The target is a DUF4265 domain-containing protein from Actinomycetes.

Target sequence: MGVLYGYFAAADDDDAVRAVVREDGEPIATGYDGFDGNGVDPVISLLPAEVLLTGRAVEVVEADARRGHVVAMIDEGEVLCLSLTDSLRDALASTDRASLHGVARDWAASDVFDTPPDPDDIVGFLNQAADLADGAIEWGYRLYCWVCV

Starting nanobody (VHH), numbered sequentially along the chain: QLQLVESGGGLVQAGGSLRLSCTASGRLGNMGWFRQGPGKEREFVASILKLSLRTYYADSVKGRFTISRDNAKNTLYLQMNSLKSEDTAVYYCAKMPPSYGGGIDTDPSAIDVWGKGTRVTVSS

This is the structural model for those sequences.
Amino acid sequence: MGVLYGYFAAADDDDAVRAVVREDGEPIATGYDGFDGNGVDPVISLLPAEVLLTGRAVEVVEADARRGHVVAMIDEGEVLCLSLTDSLRDALASTDRASLHGVARDWAASDVFDTPPDPDDIVGFLNQAADLADGAIEWGYRLYCWVCV
Amino acid sequence: QLQLVESGGGLVQAGGSLRLSCTASGRLGNMGWFRQGPGKEREFVASILKLSLRTYYADSVKGRFTISRDNAKNTLYLQMNSLKSEDTAVYYCAKMPPSYGGGIDTDPSAIDVWGKGTRVTVSS
């Protein structure tokens, strides 16, 4: 059984809770712009990309309280909402799109993947993440990932 | 700053159709349509998200109006079918936040980028 990941933007943590704690019967994150994470875990898998994009020391990235912070947990942990760091959002929004292919190559080669992913899939992830970050930063929104186990 | 120019408005008989366009000076983000009827406040009509392409409609227009986008042309559309006299308004396209709160009405006062508007008049 595979774990699903969805990346999305919301105004704040309370808004992100509304995205995943649905009382209206709609799918998770209906009304919130986002993209399918394609198996990319926001804590372990994403870490090398965050280091590459932000240029921060790995220890600083790992110590950020927002990295992988559980904002919501429902159905006994079957669905989680995790926050992403604001430094990652800012780096995604400010990074030149032409540079993302190099980031994708270095990320794909990192030790976090059991099998090296297709670089085109990783470039696709980074382009979608950058697009999401652009929209988010314009409105003071933050980035989140819902996880369905 | 992104500039938005609406077109396609006009006079149409009730039951008729119109297609509105909104051409942007740059890449479209999350986008929406609003309208302002005579003596009324500006109200939400429809929105479309940038990445997911999900759409949301005011109850008054569901099933009759369709929002769409052509990112290559930086153009937003509103297809309006089965028009009613109460659809008479100036229609505006607008830049939208990345979420509309899971169905919560978007407050027009939060929007800072609007088009100039295009007038739609539906006669009986």

All structures and outcomes here are computed rather than measured, and come from assessing the interface in predicted complexes.

## Variant 1: L51V

L51V shortens a leucine in the binder's CDR2 loop that rests against target D33, G34, D131 and L132 and hydrogen-bonds to D33 through its backbone. The modelled interaction gets stronger, and this variant becomes the working design.

Valine keeps the backbone bond and trades target G34 for F35. Nearby, binder K50 gains a salt bridge to target D134 and a hydrogen bond to the D131 backbone, while binder S52 adds a hydrogen bond to target D33. The compact, beta-branched side chain may let the whole loop settle more closely.

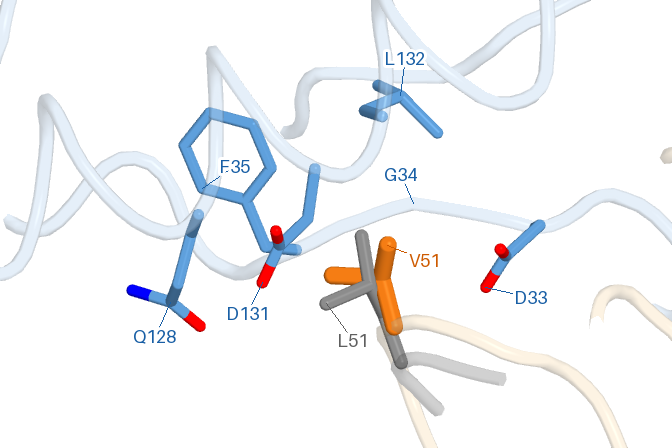
L51V, with the old side chain in gray, the new one in orange, and target residues including D33, F35 and L132 in blue. Only one of the repeated predictions is pictured each time, with dashes for its possible hydrogen bonds; only those that persist from model to model count as bonds in the text.

## Variant 2: K95L

At the start of the binder's CDR3, K95L replaces a lysine that contacts target W139 and forms a salt bridge with E138. The mutation is expected to reduce affinity sharply. Leucine only grazes W139 and cannot pair with the glutamate, so the lost salt bridge is the likely cause.

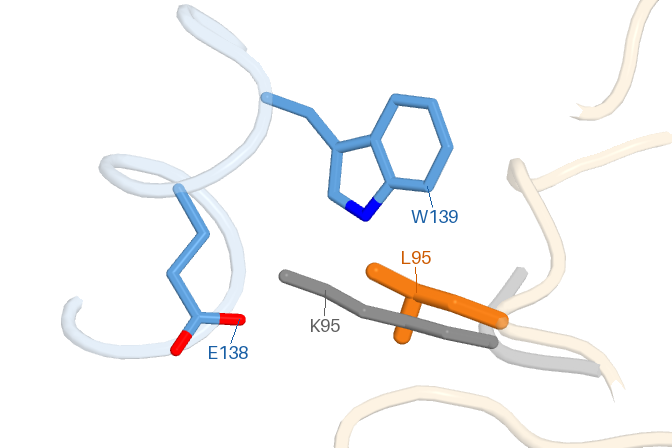
K95L beside target E138 and W139.

## Variant 3: S99G

S99G removes the side chain of a CDR3 serine that lies against target Y32. The modelled interaction gets weaker. Glycine makes only faint contact with target G31, Y32 and Y141, and its flexibility may loosen the loop.

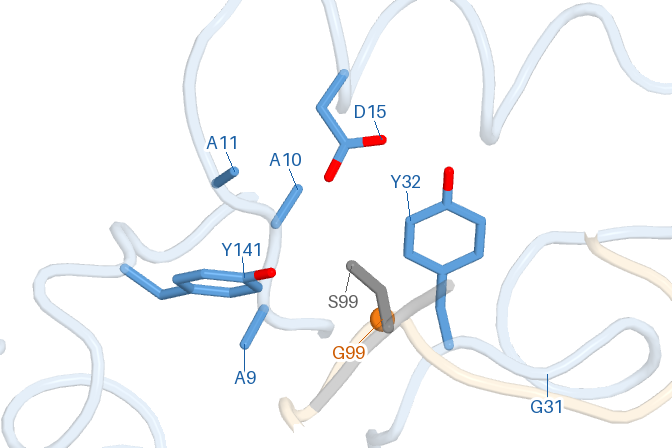
S99G with target residues including G31, Y32 and Y141.

## Variant 4: S99Y

S99Y puts an aromatic ring in place of the same serine, next to target Y32. This is expected to hurt. Tyrosine reaches target T30, G31 and Y32, but binder Y56, P97 and P98 lose contact with target G31, Y141 and A9, respectively. Making room for the ring appears to cost more than it brings.

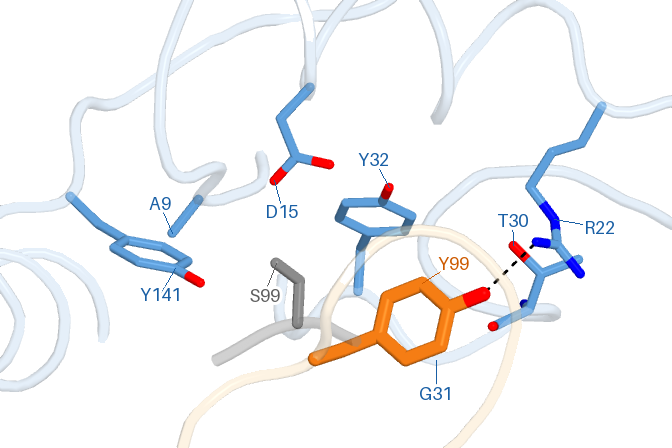
S99Y with target residues including T30, G31 and Y32.

## Variant 5: M96Y

M96Y swaps a CDR3 methionine that just brushes target W139 for tyrosine. The modelled interaction gets much weaker. The binder can no longer be placed reliably on the target, so contacts offer no explanation, although a rigid ring might disturb the base of the loop.

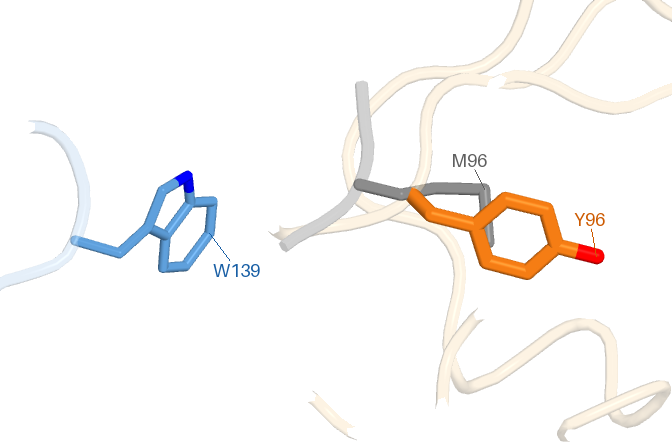
M96Y near target W139.

## Variant 6: V51T

Binder V51 sits against target D33, F35, D131 and L132, and V51T turns one of its methyl groups into a hydroxyl. The change is expected to reduce affinity.

Threonine adds hydrogen bonds to target D33 and the L132 backbone, but binder K50 loses its hydrogen bonds to target D33 and D131. A partly buried hydroxyl must also shed water, and the new bonds probably do not repay both costs.

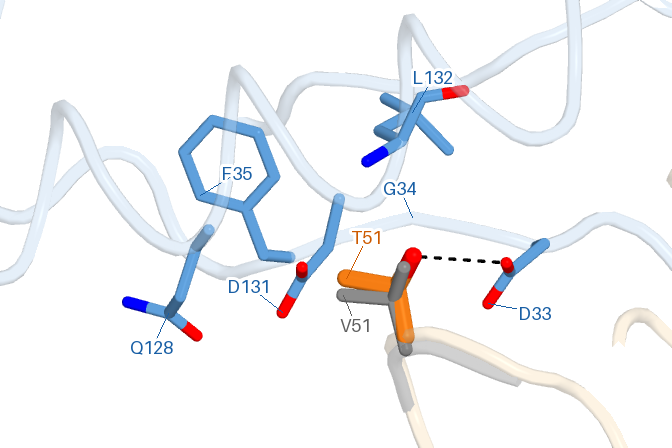
V51T among target residues including D33, F35, Q128 and L132.

## Variant 7: V51K

V51K introduces a long, positively charged side chain where valine meets target D33, F35, D131 and L132. It is expected to hurt badly, and the prediction finds no dependable binding arrangement. Despite the nearby aspartates, the space seems too tight and nonpolar for lysine.

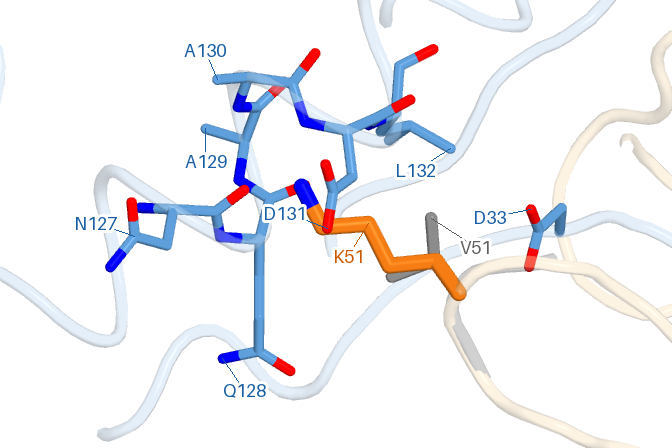
V51K laid onto the working design's pose, with target residues including D33, Q128, D131 and L132.

## Variant 8: G103R

G103R places arginine at a CDR3 glycine that has no consistent contact with the target. The mutation is expected to enhance affinity, and it joins L51V in the working design.

Arginine makes no lasting contact either, but the loop's other contacts shift. Binder S99 gains hydrogen bonds to target G31 and Y141, and binder Y100 meets target A11, while binder Y56 and P97 let go of target G31 and Y141, respectively. The benefit may be indirect, through a less flexible loop or attraction to this acidic target.

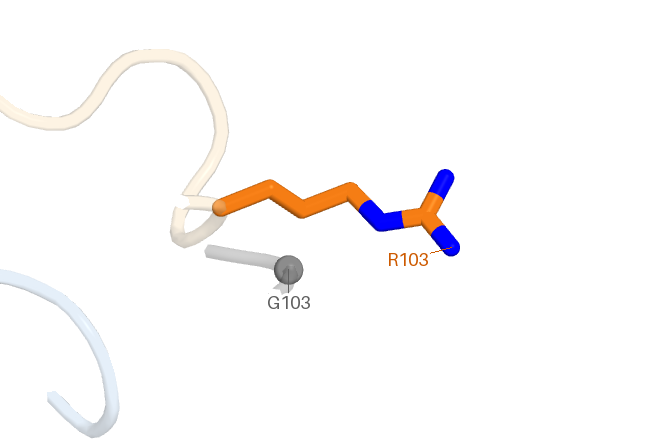
G103R, with no target residue close enough to be drawn.

## Variant 9: K50W

K50W replaces the CDR2 lysine that pairs with target D134 and hydrogen-bonds to D33 and D131. Predicted affinity is about the same, and the working design keeps lysine. Tryptophan retains the backbone bond to D33 and lies across target D131, D134 and G135, so broader packing may offset the lost polar bonds.

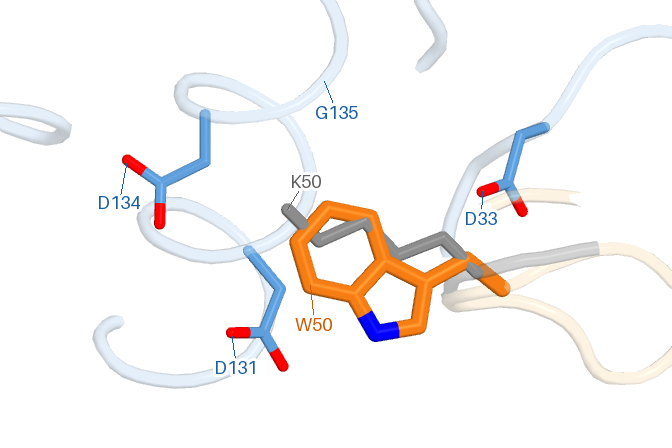
K50W beside target D33, D131, D134 and G135.

## Variant 10: Y100M

In CDR3, Y100M removes a ring that leans on target A11 and D15 and hydrogen-bonds to R18. The modelled interaction gets weaker. Methionine finds no stable contact, which suggests that this patch needs the shape or the hydroxyl of tyrosine.

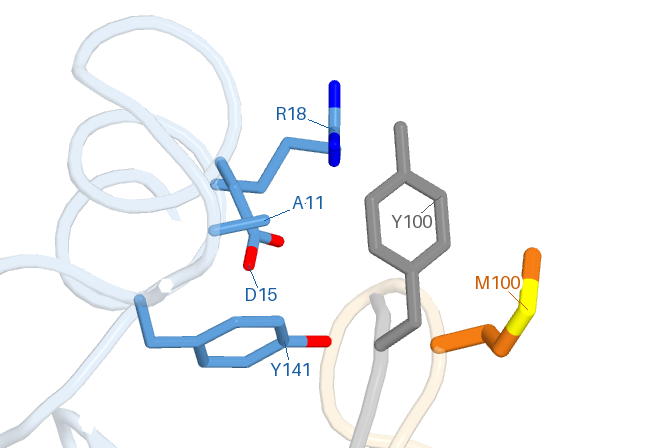
Y100M with target A11, D15, R18 and Y141.

## Variant 11: P98I

P98I changes a CDR3 proline that nestles against target W139 and Y141. This is expected to reduce affinity greatly. Isoleucine touches the same aromatic residues, so the contacts do not explain the drop. Proline's restraint on the backbone may be what matters.

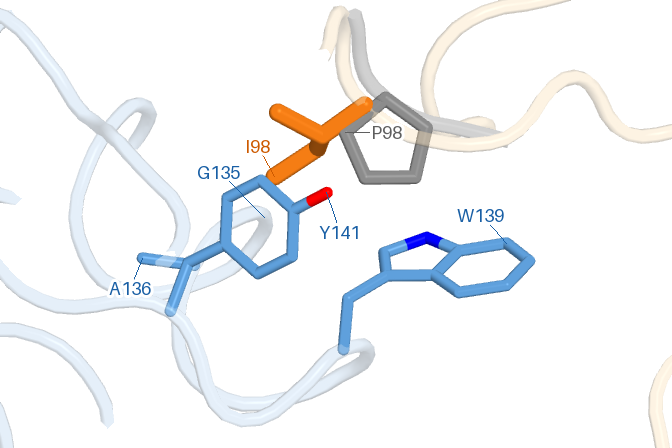
P98I with target residues including W139 and Y141.

## Variant 12: V51I

V51I adds one carbon to the valine lying against target D33, F35, D131 and L132. The modelled interaction is essentially unchanged, and valine stays.

Isoleucine keeps these contacts except F35. Elsewhere the binder gains contacts with target I28 and G31, but loses its salt bridges to D134 and its hydrogen bond to R18. These shifts may cancel, and another nonpolar, beta-branched residue seems acceptable here.

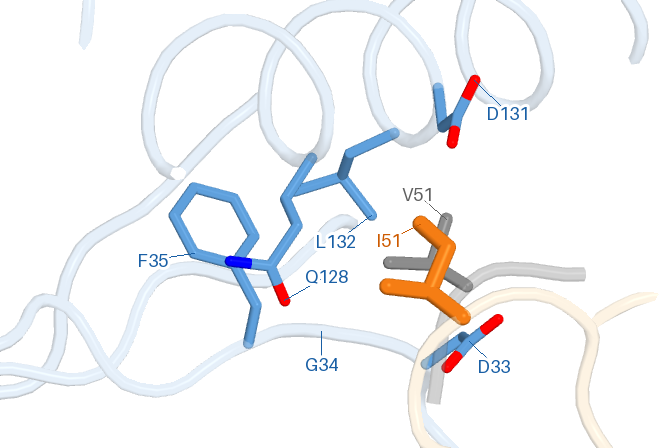
V51I among target residues including D33, F35, D131 and L132.

## Variant 13: P98A

P98A puts a small side chain where proline meets target W139 and Y141. The modelled interaction gets far weaker, even though alanine still touches both. With a larger and a smaller replacement faring alike, proline's ring and fixed backbone probably count for more than size.

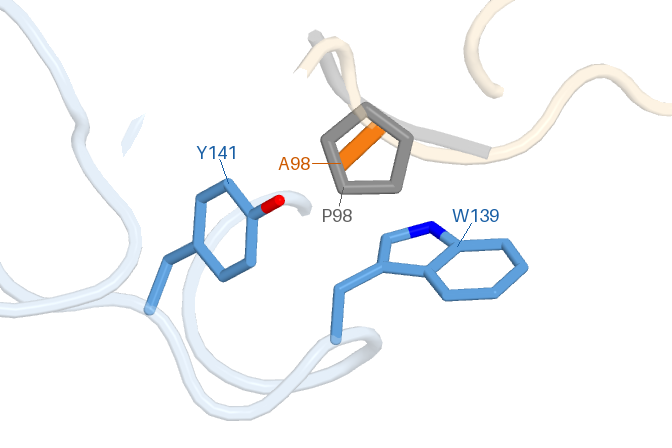
P98A beside target W139 and Y141.

## Variant 14: R54K

R54K conserves the charge of a CDR2 arginine that only skims target T30 and G31. It is expected to make little difference and is not carried forward. Lysine has no persistent target contact, consistent with a position at the edge of the interface.

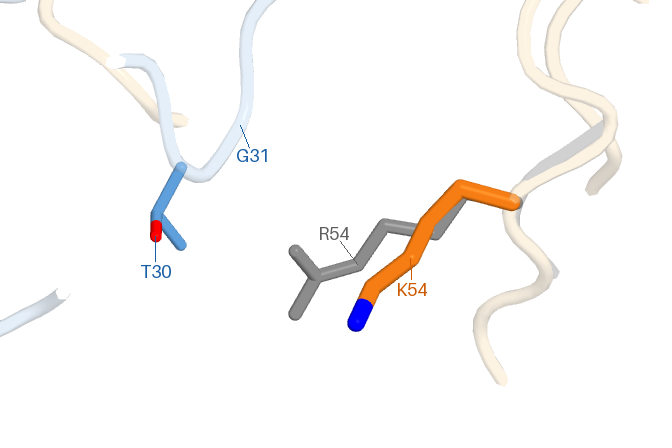
R54K near target T30 and G31.

## Variant 15: V51K

V51K is now made in the design carrying G103R, where valine still contacts target D33, F35, D131 and L132. Again the mutation is expected to reduce affinity severely, and no reliable placement emerges. The repeat supports the idea that lysine is a poor local fit.

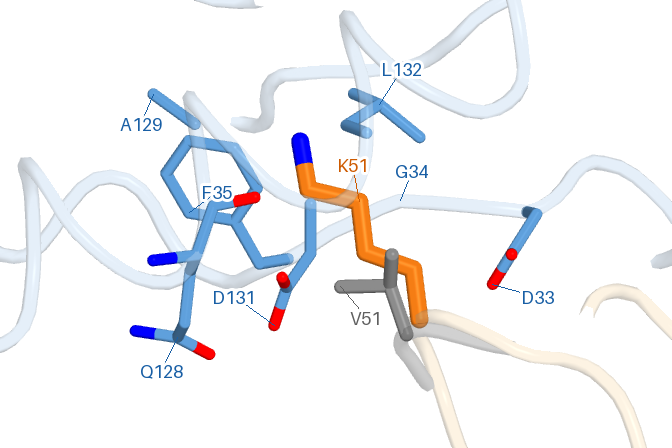
V51K laid onto the working design's pose, with target residues including D33, F35, D131 and L132.

## Variant 16: S99E

S99E brings a negative charge to the position where serine now hydrogen-bonds to the backbone of target G31 and, through its own backbone, to Y141. The modelled interaction gets much weaker. Glutamate loses both bonds and hardly reaches target G31 and Y32. Its length and its charge, on an already acidic surface, may both contribute.

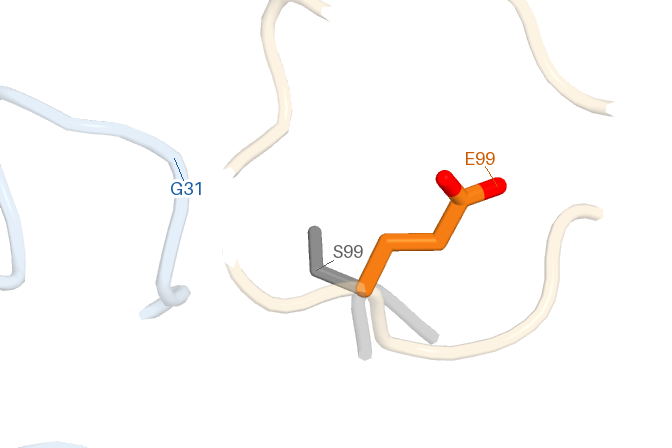
S99E near target G31.

## Variant 17: S99P

S99P replaces that same serine, bonded to target G31 and Y141, with proline. This is expected to help, and the mutation enters the working design.

Proline rests against G31 in place of the hydrogen bond and keeps the backbone bond to Y141. Following binder P97 and P98, it probably holds the loop in a shape that fits. That would agree with the poorer predictions for flexible glycine and for the larger tyrosine and glutamate.

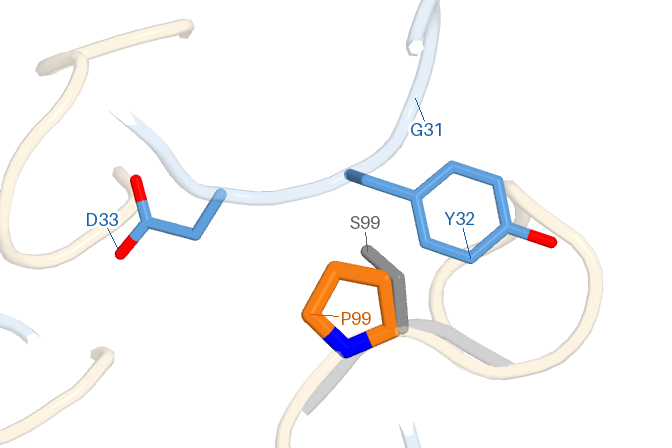
S99P beside target G31, Y32 and D33.

## The resulting design

The best design of the series combines L51V, S99P and G103R, and its modelled interaction is far stronger than that of the starting nanobody.

Final sequence: QLQLVESGGGLVQAGGSLRLSCTASGRLGNMGWFRQGPGKEREFVASILKVSLRTYYADSVKGRFTISRDNAKNTLYLQMNSLKSEDTAVYYCAKMPPPYGGRIDTDPSAIDVWGKGTRVTVSS

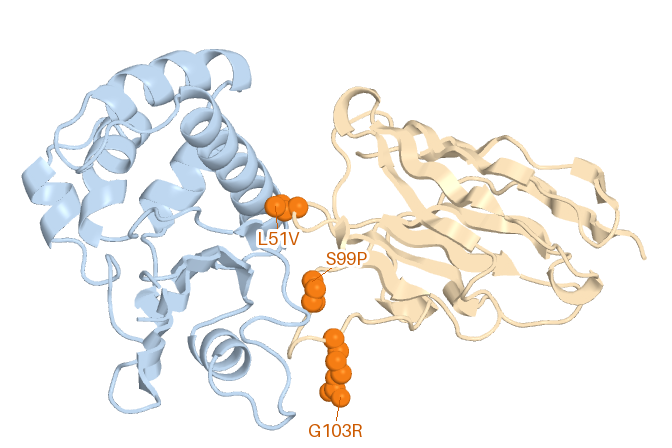
The final complex, with the target in pale blue, the binder in pale orange, and the side chains from L51V, S99P and G103R as orange spheres.

## What this target wants from a binder

The predictions favor a CDR2 whose residues 50 to 52 hydrogen-bond to target D33. Binder position 51 does best with a nonpolar, beta-branched side chain, valine or isoleucine, against target D131 and L132. Binder position 50 accepts lysine or tryptophan, and position 54 arginine or lysine.

In CDR3, they favor lysine at 95 to pair with target E138, prolines at 98 and 99 along target W139, Y141 and G31, and tyrosine at 100 against target A11 and D15. Arginine is preferred to glycine at binder position 103, apparently without a direct contact.

They argue against a polar or charged residue at binder position 51, tyrosine at 96, and a flexible, bulky or acidic residue at 99. Giving up the charge at 95, the proline at 98 or the tyrosine at 100 is also expected to hurt.